Mutating a minibinder against a Phytophthora ubiquitinyl hydrolase

The target is ubiquitinyl hydrolase 1 from Phytophthora, possibly a single domain of it: MQTIVGRRTRGGPICENQSGTSERYSLCGLYSVNNAVQSRGFLTVEELAPIVRRLNAAAREEEGPAPHGDERYGAYSMQALHEALRAKGYQLRYLNSTSTFNCKSAKWFRKIPRSTFKHLVIVGRPSGQVEGTWHCIARAAVGDKYYFIDSDELVYKPSSEDGLRHFFVELGCVYAVEPINNQK

The starting binder has 64 residues: MSDEDIELIIAVLYNILGASSRKSWKDAIERMTEEEKRELLKILEGEATIDEIIEFLKKVRRKR

Structure prediction before any mutation:
Amino acid sequence: MQTIVGRRTRGGPICENQSGTSERYSLCGLYSVNNAVQSRGFLTVEELAPIVRRLNAAAREEEGPAPHGDERYGAYSMQALHEALRAKGYQLRYLNSTSTFNCKSAKWFRKIPRSTFKHLVIVGRPSGQVEGTWHCIARAAVGDKYYFIDSDELVYKPSSEDGLRHFFVELGCVYAVEPINNQK
Amino acid sequence: MSDEDIELIIAVLYNILGASSRKSWKDAIERMTEEEKRELLKILEGEATIDEIIEFLKKVRRKR
């Protein structure tokens, strides 16, 4: 059973969000990284732009136009975010994801213990969106509590491992945000 | 190789390398040998940095 709190608690986490930006921006990946590490502006569009430009220039034609996102408007690939994180001494580590939303065994839940990974970026398909549409949220530890942080809704909730069904109807991938010297 | 395994590979490639289309990634996976698919799945079922996954994919591309 999950508990969902519909409003921000006092002393809650930093929630960087798209409030005040044009609706054509898709910056949820960028904001999720910043929210996962609890640091406003940790990564910026300005830092991502040259990385996205380089990665798109190196991409094969069959991968389509701008597979790593738009320099200015976002929709950044996890590779682009990872490379920006490396410049900050951080990295993304892919954690095993074994299921869509309907998988009852939920193997990835069992491989991501609640206390082991404090800073996560979580990617999935939100309710009401077409197949292939992905959204990113963060899970961050603040004090003794864990929060899910969704930059699109401006609302965060105390985290639980089962709470992801509130945000997603299909999970794609989970990544740990960690310092580079944090070896497996 | 099971359909679940193929869907996992597609989801990860789509998420890491960008999302031009799922058909494009399905076609790329079809061009991999069964041994390459099994090796990638083994990497993905562990804990891997994005660098480790990218290096594997570069290796597969060089053999083509």
């Amino acid at each position: 059973m999950q508990t969902i709190v519909g409003r921000r608690t006092r002393g809650g986490p930093i929630c960087e969000n798209q409030s005040g930006t044009s609706e054509r921006y898709s910056l949820c990946g960028l904001y999720s990284v910043n929210n996962a590490v609890q640091s406003r502006g940790f990564l910026t569009v300005e830092e991502l732009a040259p990385i996205v430009r380089r990665l798109n220039a190196a991409a094969r034609e069959e991968e389509g136009p701008a597979p790593h996102g738009d320099e200015r408007y976002g929709a950044y690939s996890m590779q682009a975010l990872h490379e920006a994180l490396r410049a900050k001494g951080y990295q993304l580590r892919y954690l095993n994801s074994t299921s869509t939303f309907n998988c009852k065994s939920a193997k990835w839940f069992r491989k991501i213990p609640r206390s082991t990974f404090k800073h996560l970026v979580i990617v999935g398909r939100p309710s009401g969106q077409v197949e292939g549409t992905w959204h990113c949220i963060a899970r961050a530890a603040v004090g003794d509590k864990y929060y899910f942080i969704d930059s699109d809704e401006l609302v965060y909730k105390p985290s639980s491992e089962d709470g992801l069904r509130h945000f997603f109807v299909e999970l794609g991938c989970v990544y740990a945000v960690e310092p580079i010297n944090n070896q497996k | 190789m099971s359909d679940e395994d193929i869907e996992l590979i597609i989801a990860v490639l789509y998420n890491i390398l960008g999302a031009s289309s799922r058909k494009s990634w399905k076609d790329a996976i079809e061009r991999m040998t069964e041994e390459e698919k099994r090796e990638l799945l083994k990497i993905l079922e562990g804990e891997a940095t994005i660098d480790e996954i990218i290096e594997f994919l570069k290796k597969v591309r060089r053999k083509r």

The site combines target strand residues, including L92, Y94 and Y175, with helical ones such as M78, H82 and R86, and loop residues such as G132 and W134. The binder meets it with helices 1, 3 and 4 and its loops. All structures and effects on binding here are computed, and none is measured. Each step makes one or two mutations in the incumbent, the best binder so far, and is compared with it.

1. What happens when L44→I and I50→P are made together? The pair is predicted to weaken binding greatly, and the starting design remains the incumbent. Originally, the binder's L44 in helix 3 rests on target Y94, while its I50 in helix 4 lies against target M78, H82, L92 and Y175 and shares a backbone hydrogen bond with L92. The variant has no reliable docked arrangement. Proline lacks a backbone NH and offers less hydrophobic reach, which could explain the loss, although L44→I may contribute.

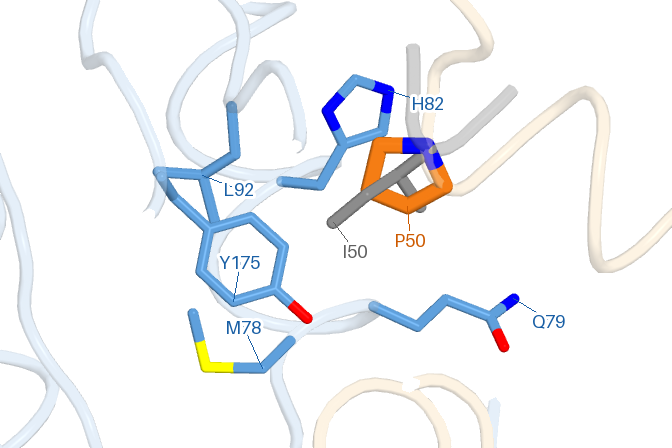
I50→P is shown with the old side chain in gray, the new one in orange, and target M78, Q79, H82, L92 and Y175 in blue. In every panel, a dashed line is a polar contact in that particular model; the discussion ignores those that don't recur across predictions.

2. How does E45→Y fare in helix 3? It ranks level with the incumbent and is not kept. The backbone of binder E45 hydrogen bonds to target N96, whereas the tyrosine only grazes target N96, S97 and T100. Neither that bond nor the negative charge appears essential.

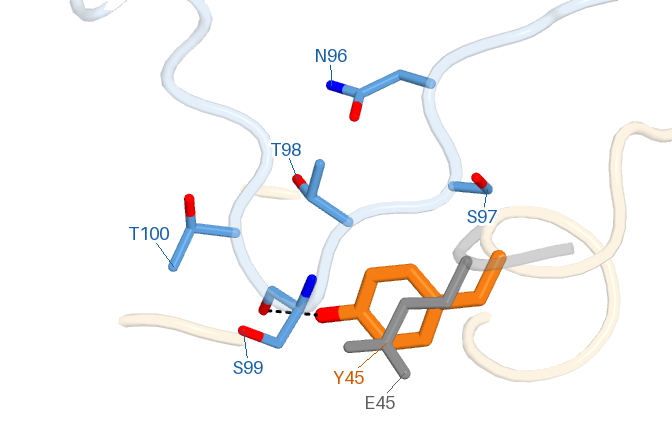
E45→Y is shown beside target N96, S97, T98, S99 and T100.

3. What does Y14→F do in helix 1? Predicted binding is essentially unchanged, so the incumbent stays. Binder Y14 hydrogen bonds to the backbone of target G132 and leans on target W134. Phenylalanine, lacking the hydroxyl, loses the bond but sits against both residues. Elsewhere, binder S20 gains a backbone hydrogen bond with target E63, and binder I16 leaves target Y175. The ring alone seems sufficient at position 14.

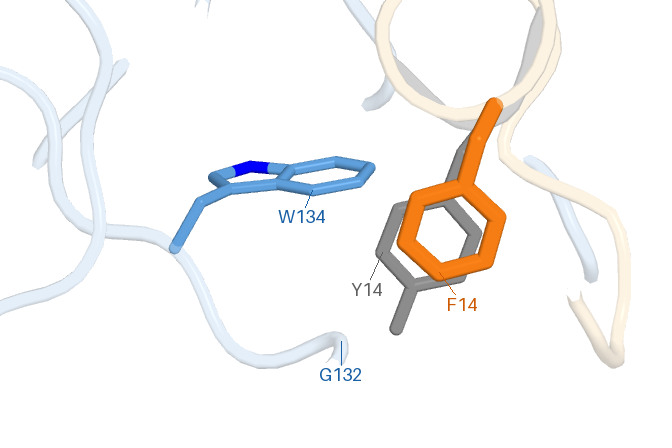
Y14→F is shown with target G132 and W134.

4. What comes of pairing I50→K with R61→Y in helix 4? The variant comes out far behind in the prediction and is dropped. Binder I50 had occupied the largely hydrophobic patch around target M78, L92 and Y175. Binder R61 had formed a salt bridge with target E63, despite lying against the like-charged target R60. No placement of the variant is trustworthy. Burying a lysine's charge and removing a salt bridge are both plausible costs, and this step cannot separate them.

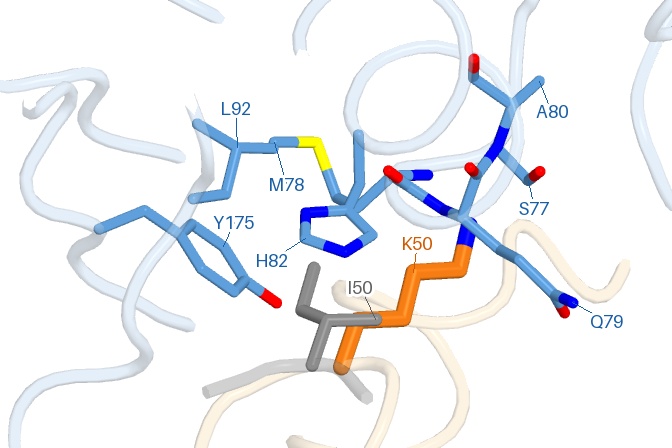
I50→K, with the variant laid onto the earlier design's pose, is shown among target S77, M78, Q79, A80, H82, L92 and Y175.

5. What is the effect of D51→V, also in helix 4? It is expected to hurt and is set aside. Binder D51 touches and hydrogen bonds to target H82 and forms a salt bridge with target R86. With valine, the docking becomes uncertain. A nonpolar side chain can supply neither polar interaction, which probably makes it a poor neighbor for these residues.

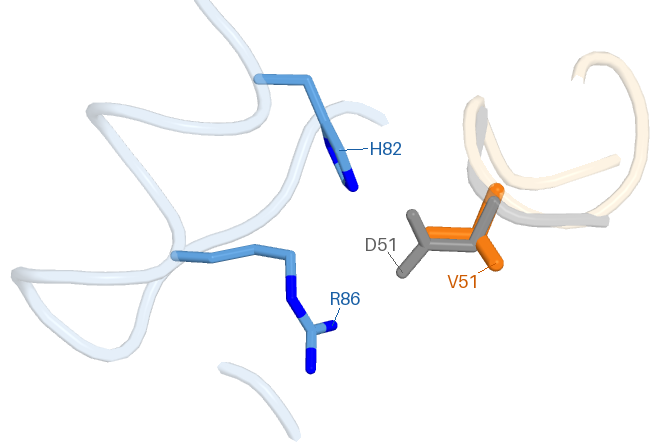
D51→V is shown next to target H82 and R86.

6. Where does I16→Y leave the design? It ranks lower, and the incumbent holds. Binder I16, in helix 1, shares a backbone hydrogen bond with target Q79 and nestles against target Y175. The tyrosine variant yields no dependable complex to inspect, but a large ring may crowd a spot where the two backbones come so close.

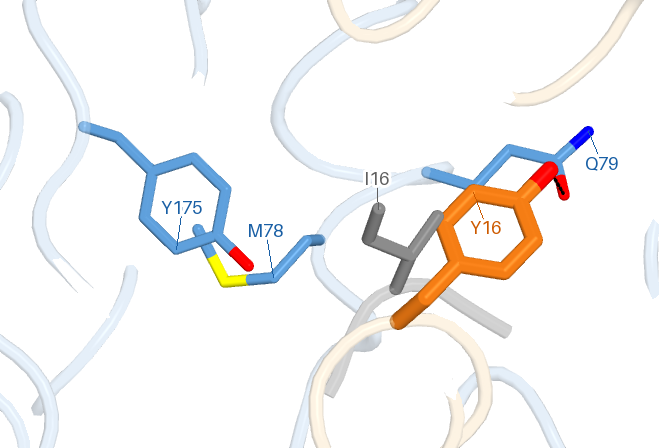
I16→Y is shown with target M78, Q79 and Y175.

7. Does R22→M change the picture? The prediction hardly moves, and the mutation is not adopted. Binder R22, in a loop, only brushes target W134, and methionine makes no lasting contact. Binder I16 also loses its contact with target Y175. Position 22 seems too peripheral for its charge to matter much.

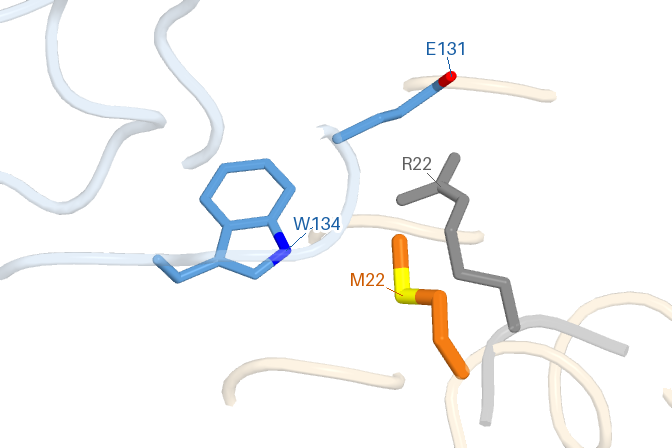
R22→M is shown near target E131 and W134.

8. How do I16→V and L44→F perform together? They rank about even with the incumbent, which stays. Binder V16 keeps the backbone bond with target Q79 but no longer rests on target Y175. Binder F44 lies on target Y94, as leucine did, and adds a hydrogen bond to it through its own backbone. Binder G46 gains a backbone bond with target N96, while binder I50 loses touch with target M78. Both mutations may be harmless, or their effects may cancel.

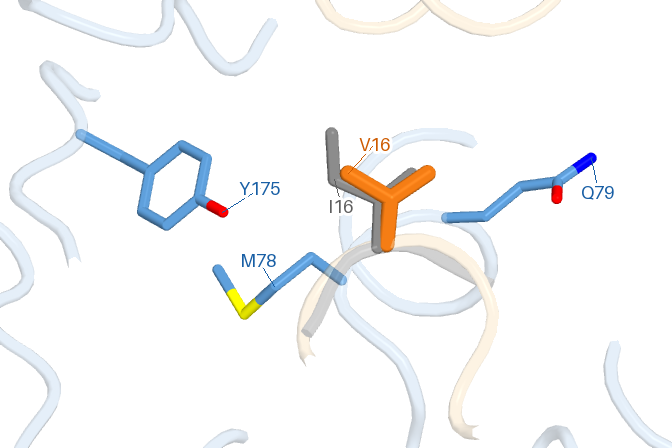
I16→V is shown with target M78, Q79 and Y175.

9. What follows from L8→M in helix 1? It is predicted to leave binding much as it was and is not carried forward. Binder L8 skims target Y94, whereas the longer, flexible methionine reaches target F101. The new hydrophobic contact brings no evident advantage.

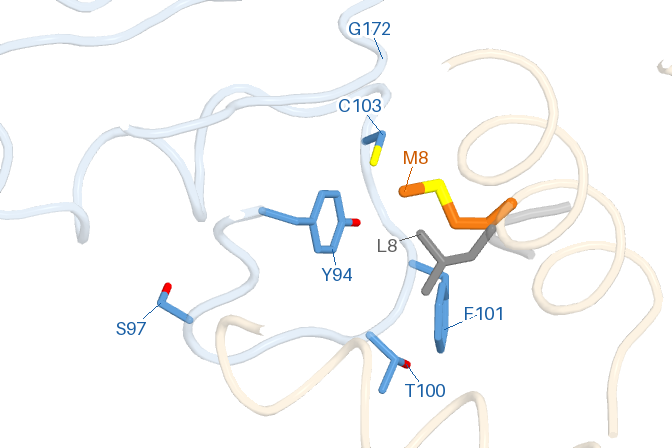
L8→M is shown among target Y94, S97, T100, F101, C103 and G172.

10. What about R22→K? It comes out level in the prediction, leaving the incumbent in place. The binder's loop residue trades a faint touch on target W134 for an equally faint one on target E131, and binder E45 loses its backbone bond to target N96. Keeping the positive charge makes no more difference than removing it did.

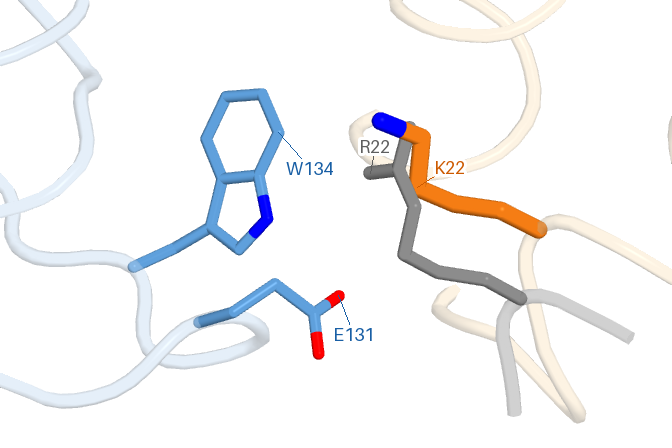
R22→K is shown near target E131 and W134.

11. How does helix 3 take L44→I with E45→P? The combination is predicted to diminish binding and is discarded. Before, binder L44 lay on target Y94 and the backbone of binder E45 bonded to target N96; afterward, the binder's position is unclear. Losing that bond was tolerated in steps 2 and 10, so likelier causes are proline distorting the helix or isoleucine, which branches close to the backbone, fitting poorly. Neither is tested alone.

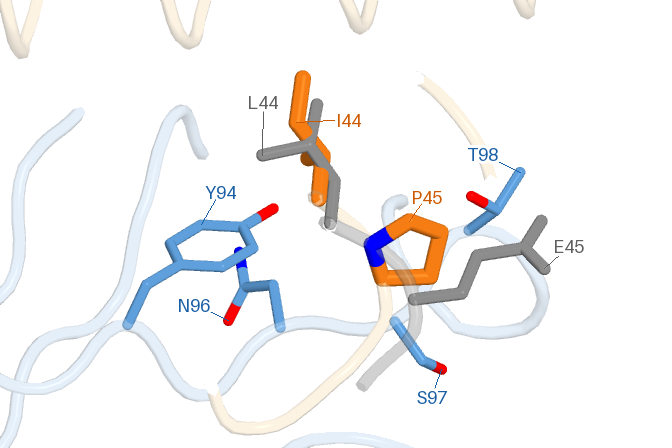
E45→P and L44→I are shown beside target Y94, N96, S97 and T98.

12. What does L8→I bring? It is predicted to strengthen binding, and the variant becomes the incumbent. Binder L8 only skimmed target Y94, and isoleucine lightly touches both Y94 and target S97. Meanwhile, binder I16 leaves target Y175, binder S20 loses its hydrogen bond to the backbone of target E63, and binder E45 loses its bond to target N96. These contacts do not explain the gain.

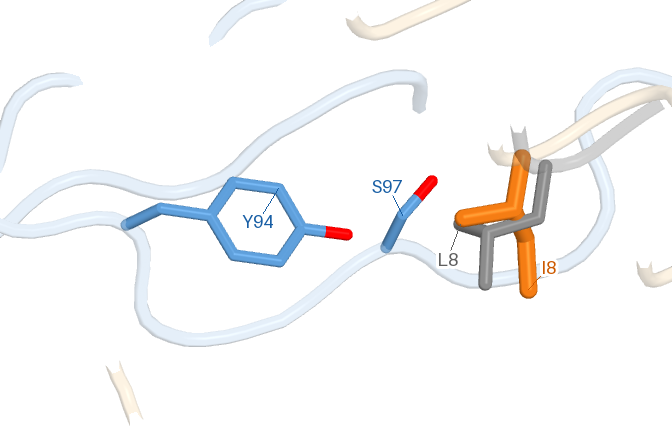
L8→I is shown with target Y94 and S97.

13. What results from Y14→N plus A19→G? The pair ranks lower than the new incumbent and is not kept. Binder Y14 rests on target W134, but asparagine finds no steady partner. In the binder's loop, A19 shares a backbone hydrogen bond with target P67, which glycine merely grazes. Losing the ring and loosening the loop could each contribute.

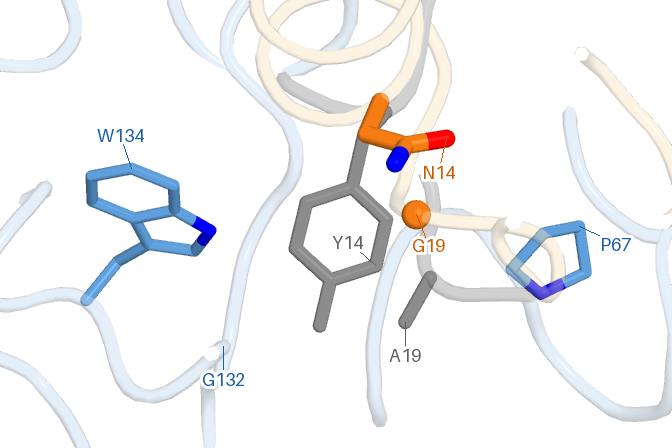
Y14→N and A19→G are shown with target P67, G132 and W134.

14. How does the design respond to S20→A with L44→V? The pair is expected to hurt badly, so the incumbent stands. The binder's loop residue S20 had been against target E63, and its L44 against target Y94. The variant cannot be placed with any certainty. Valine may be too short or awkwardly branched, echoing the isoleucine in steps 1 and 11, but the loss of serine's hydroxyl could also matter.

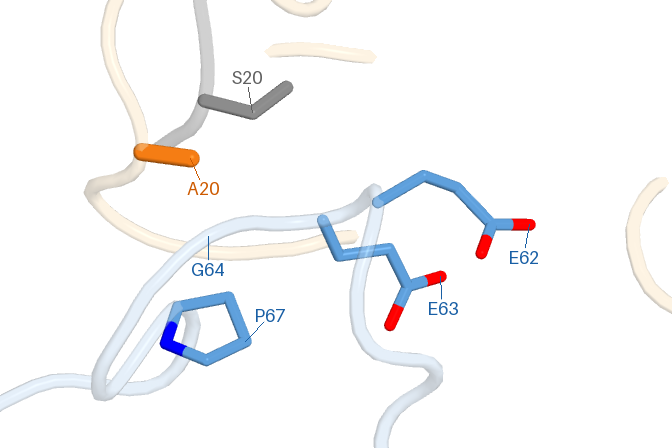
S20→A is shown beside target E62, E63, G64 and P67.

15. What do Y14→H and N15→T do in helix 1? Together they come out ahead in the prediction, and both enter the incumbent. Binder H14 keeps a ring on target W134, and now also touches target G132 and hydrogen bonds to its backbone. Like asparagine, binder T15 shares a backbone bond with target M78 and hydrogen bonds to target Y175, but its close packing shifts from target C173 and Y175 to target V123. Binder A11 gains contact with target G172, while binder I53 leaves target Y94. A polar ring and a compact hydroxyl-bearing side chain plausibly suit this partly polar surface, though neither can claim the credit alone.

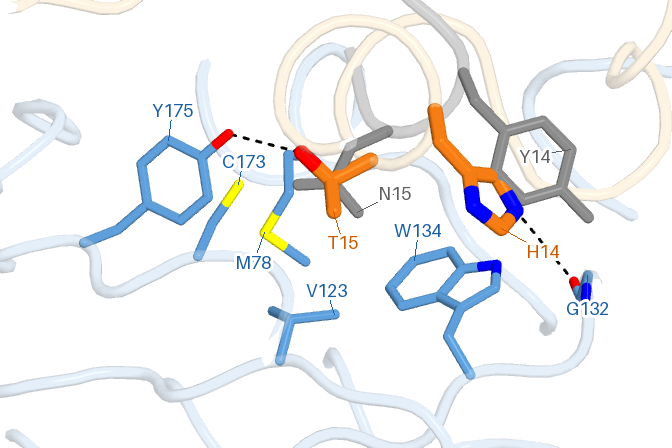
N15→T and Y14→H are shown among target M78, V123, G132, W134, C173 and Y175.

16. Where do T15→Y and S24→R lead? They rank far lower, and the incumbent is unchanged. Binder T15 had been tucked against target V123 and bonded to target M78 and Y175, while the binder's loop residue S24 only brushed target E62 and E63. No convincing complex emerges. Tyrosine is probably too bulky for threonine's niche, although the arginine cannot be cleared.

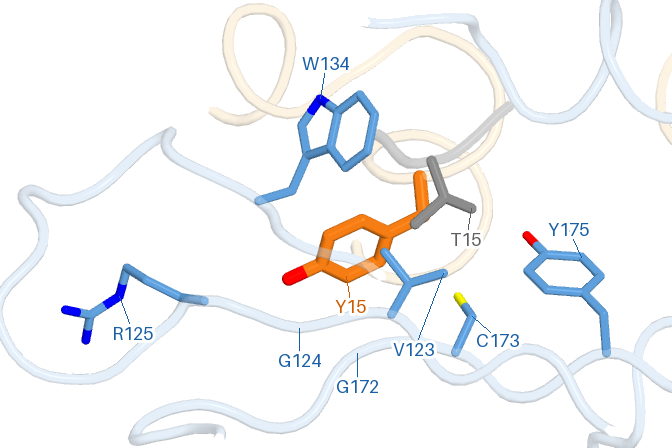
T15→Y is shown among target V123, G124, R125, W134, G172, C173 and Y175.

17. What is the outcome of E47→R with D51→S? The pair is predicted to boost binding, and both mutations are carried forward. In the binder's loop, R47 does what glutamate did, bonding through its backbone to target R93 and lying against target R93 and L95. Binder S51 gives up aspartate's salt bridge with target R86 and its packing on R86 and target H82, but hydrogen bonds to H82 through both side chain and backbone. Binder S21 also gains a bond to the backbone of target E63. The contacts do not settle which mutation helps. Set beside D51→V, the result suggests that position 51 needs hydrogen bonding more than negative charge.

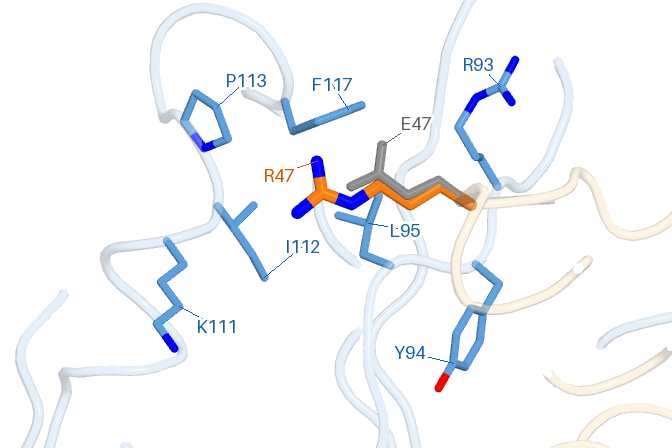
E47→R is shown with target R93, Y94, L95, K111, I112, P113 and F117.

The best design overall carries L8→I, Y14→H, N15→T, E47→R and D51→S. It ranks far higher than the start, with a confidently modelled interface, and its sequence is: MSDEDIEIIIAVLHTILGASSRKSWKDAIERMTEEEKRELLKILEGRATISEIIEFLKKVRRKR

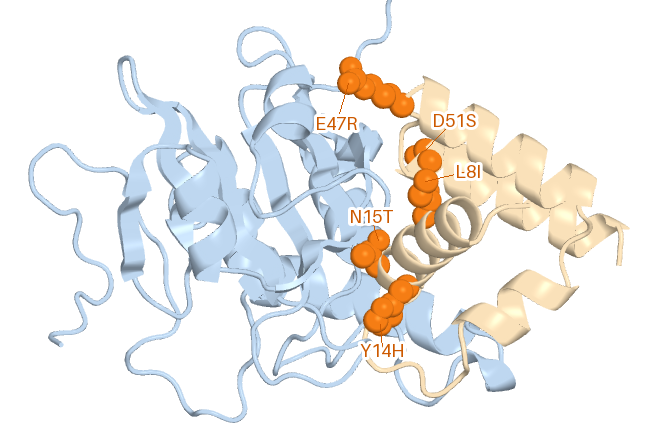
The whole final complex is shown with the target in pale blue, the binder in pale orange, and the side chains that differ from the start as orange spheres.

What does this target want from a binder? The predictions favor a hydrophobic center held in place by backbone hydrogen bonds. In the final model, binder I50 covers target M78, H82, L92 and Y175, and binder V12 and L44 rest on target Y94. The backbone of binder residues 47, 48 and 50 bonds to target R93, Y94 and L92, respectively.

In the binder's helix 1, the predictions favor isoleucine at 8, a ring at 14 to meet target W134, and a compact polar residue at 15 to hydrogen bond with target Y175. Binder position 51 appears to want a small hydrogen-bonding partner for target H82. Binder S21 and R61 engage target E63, though their individual worth is untested, while position 22 accepts each replacement tried.

The clearest things to avoid in the binder are tyrosine at 16 and valine at 51, each predicted to hurt on its own. Proline or lysine at 50, proline at 45, isoleucine or valine at 44, tyrosine at 15 and asparagine at 14 are also suspect, but each is seen only alongside another mutation.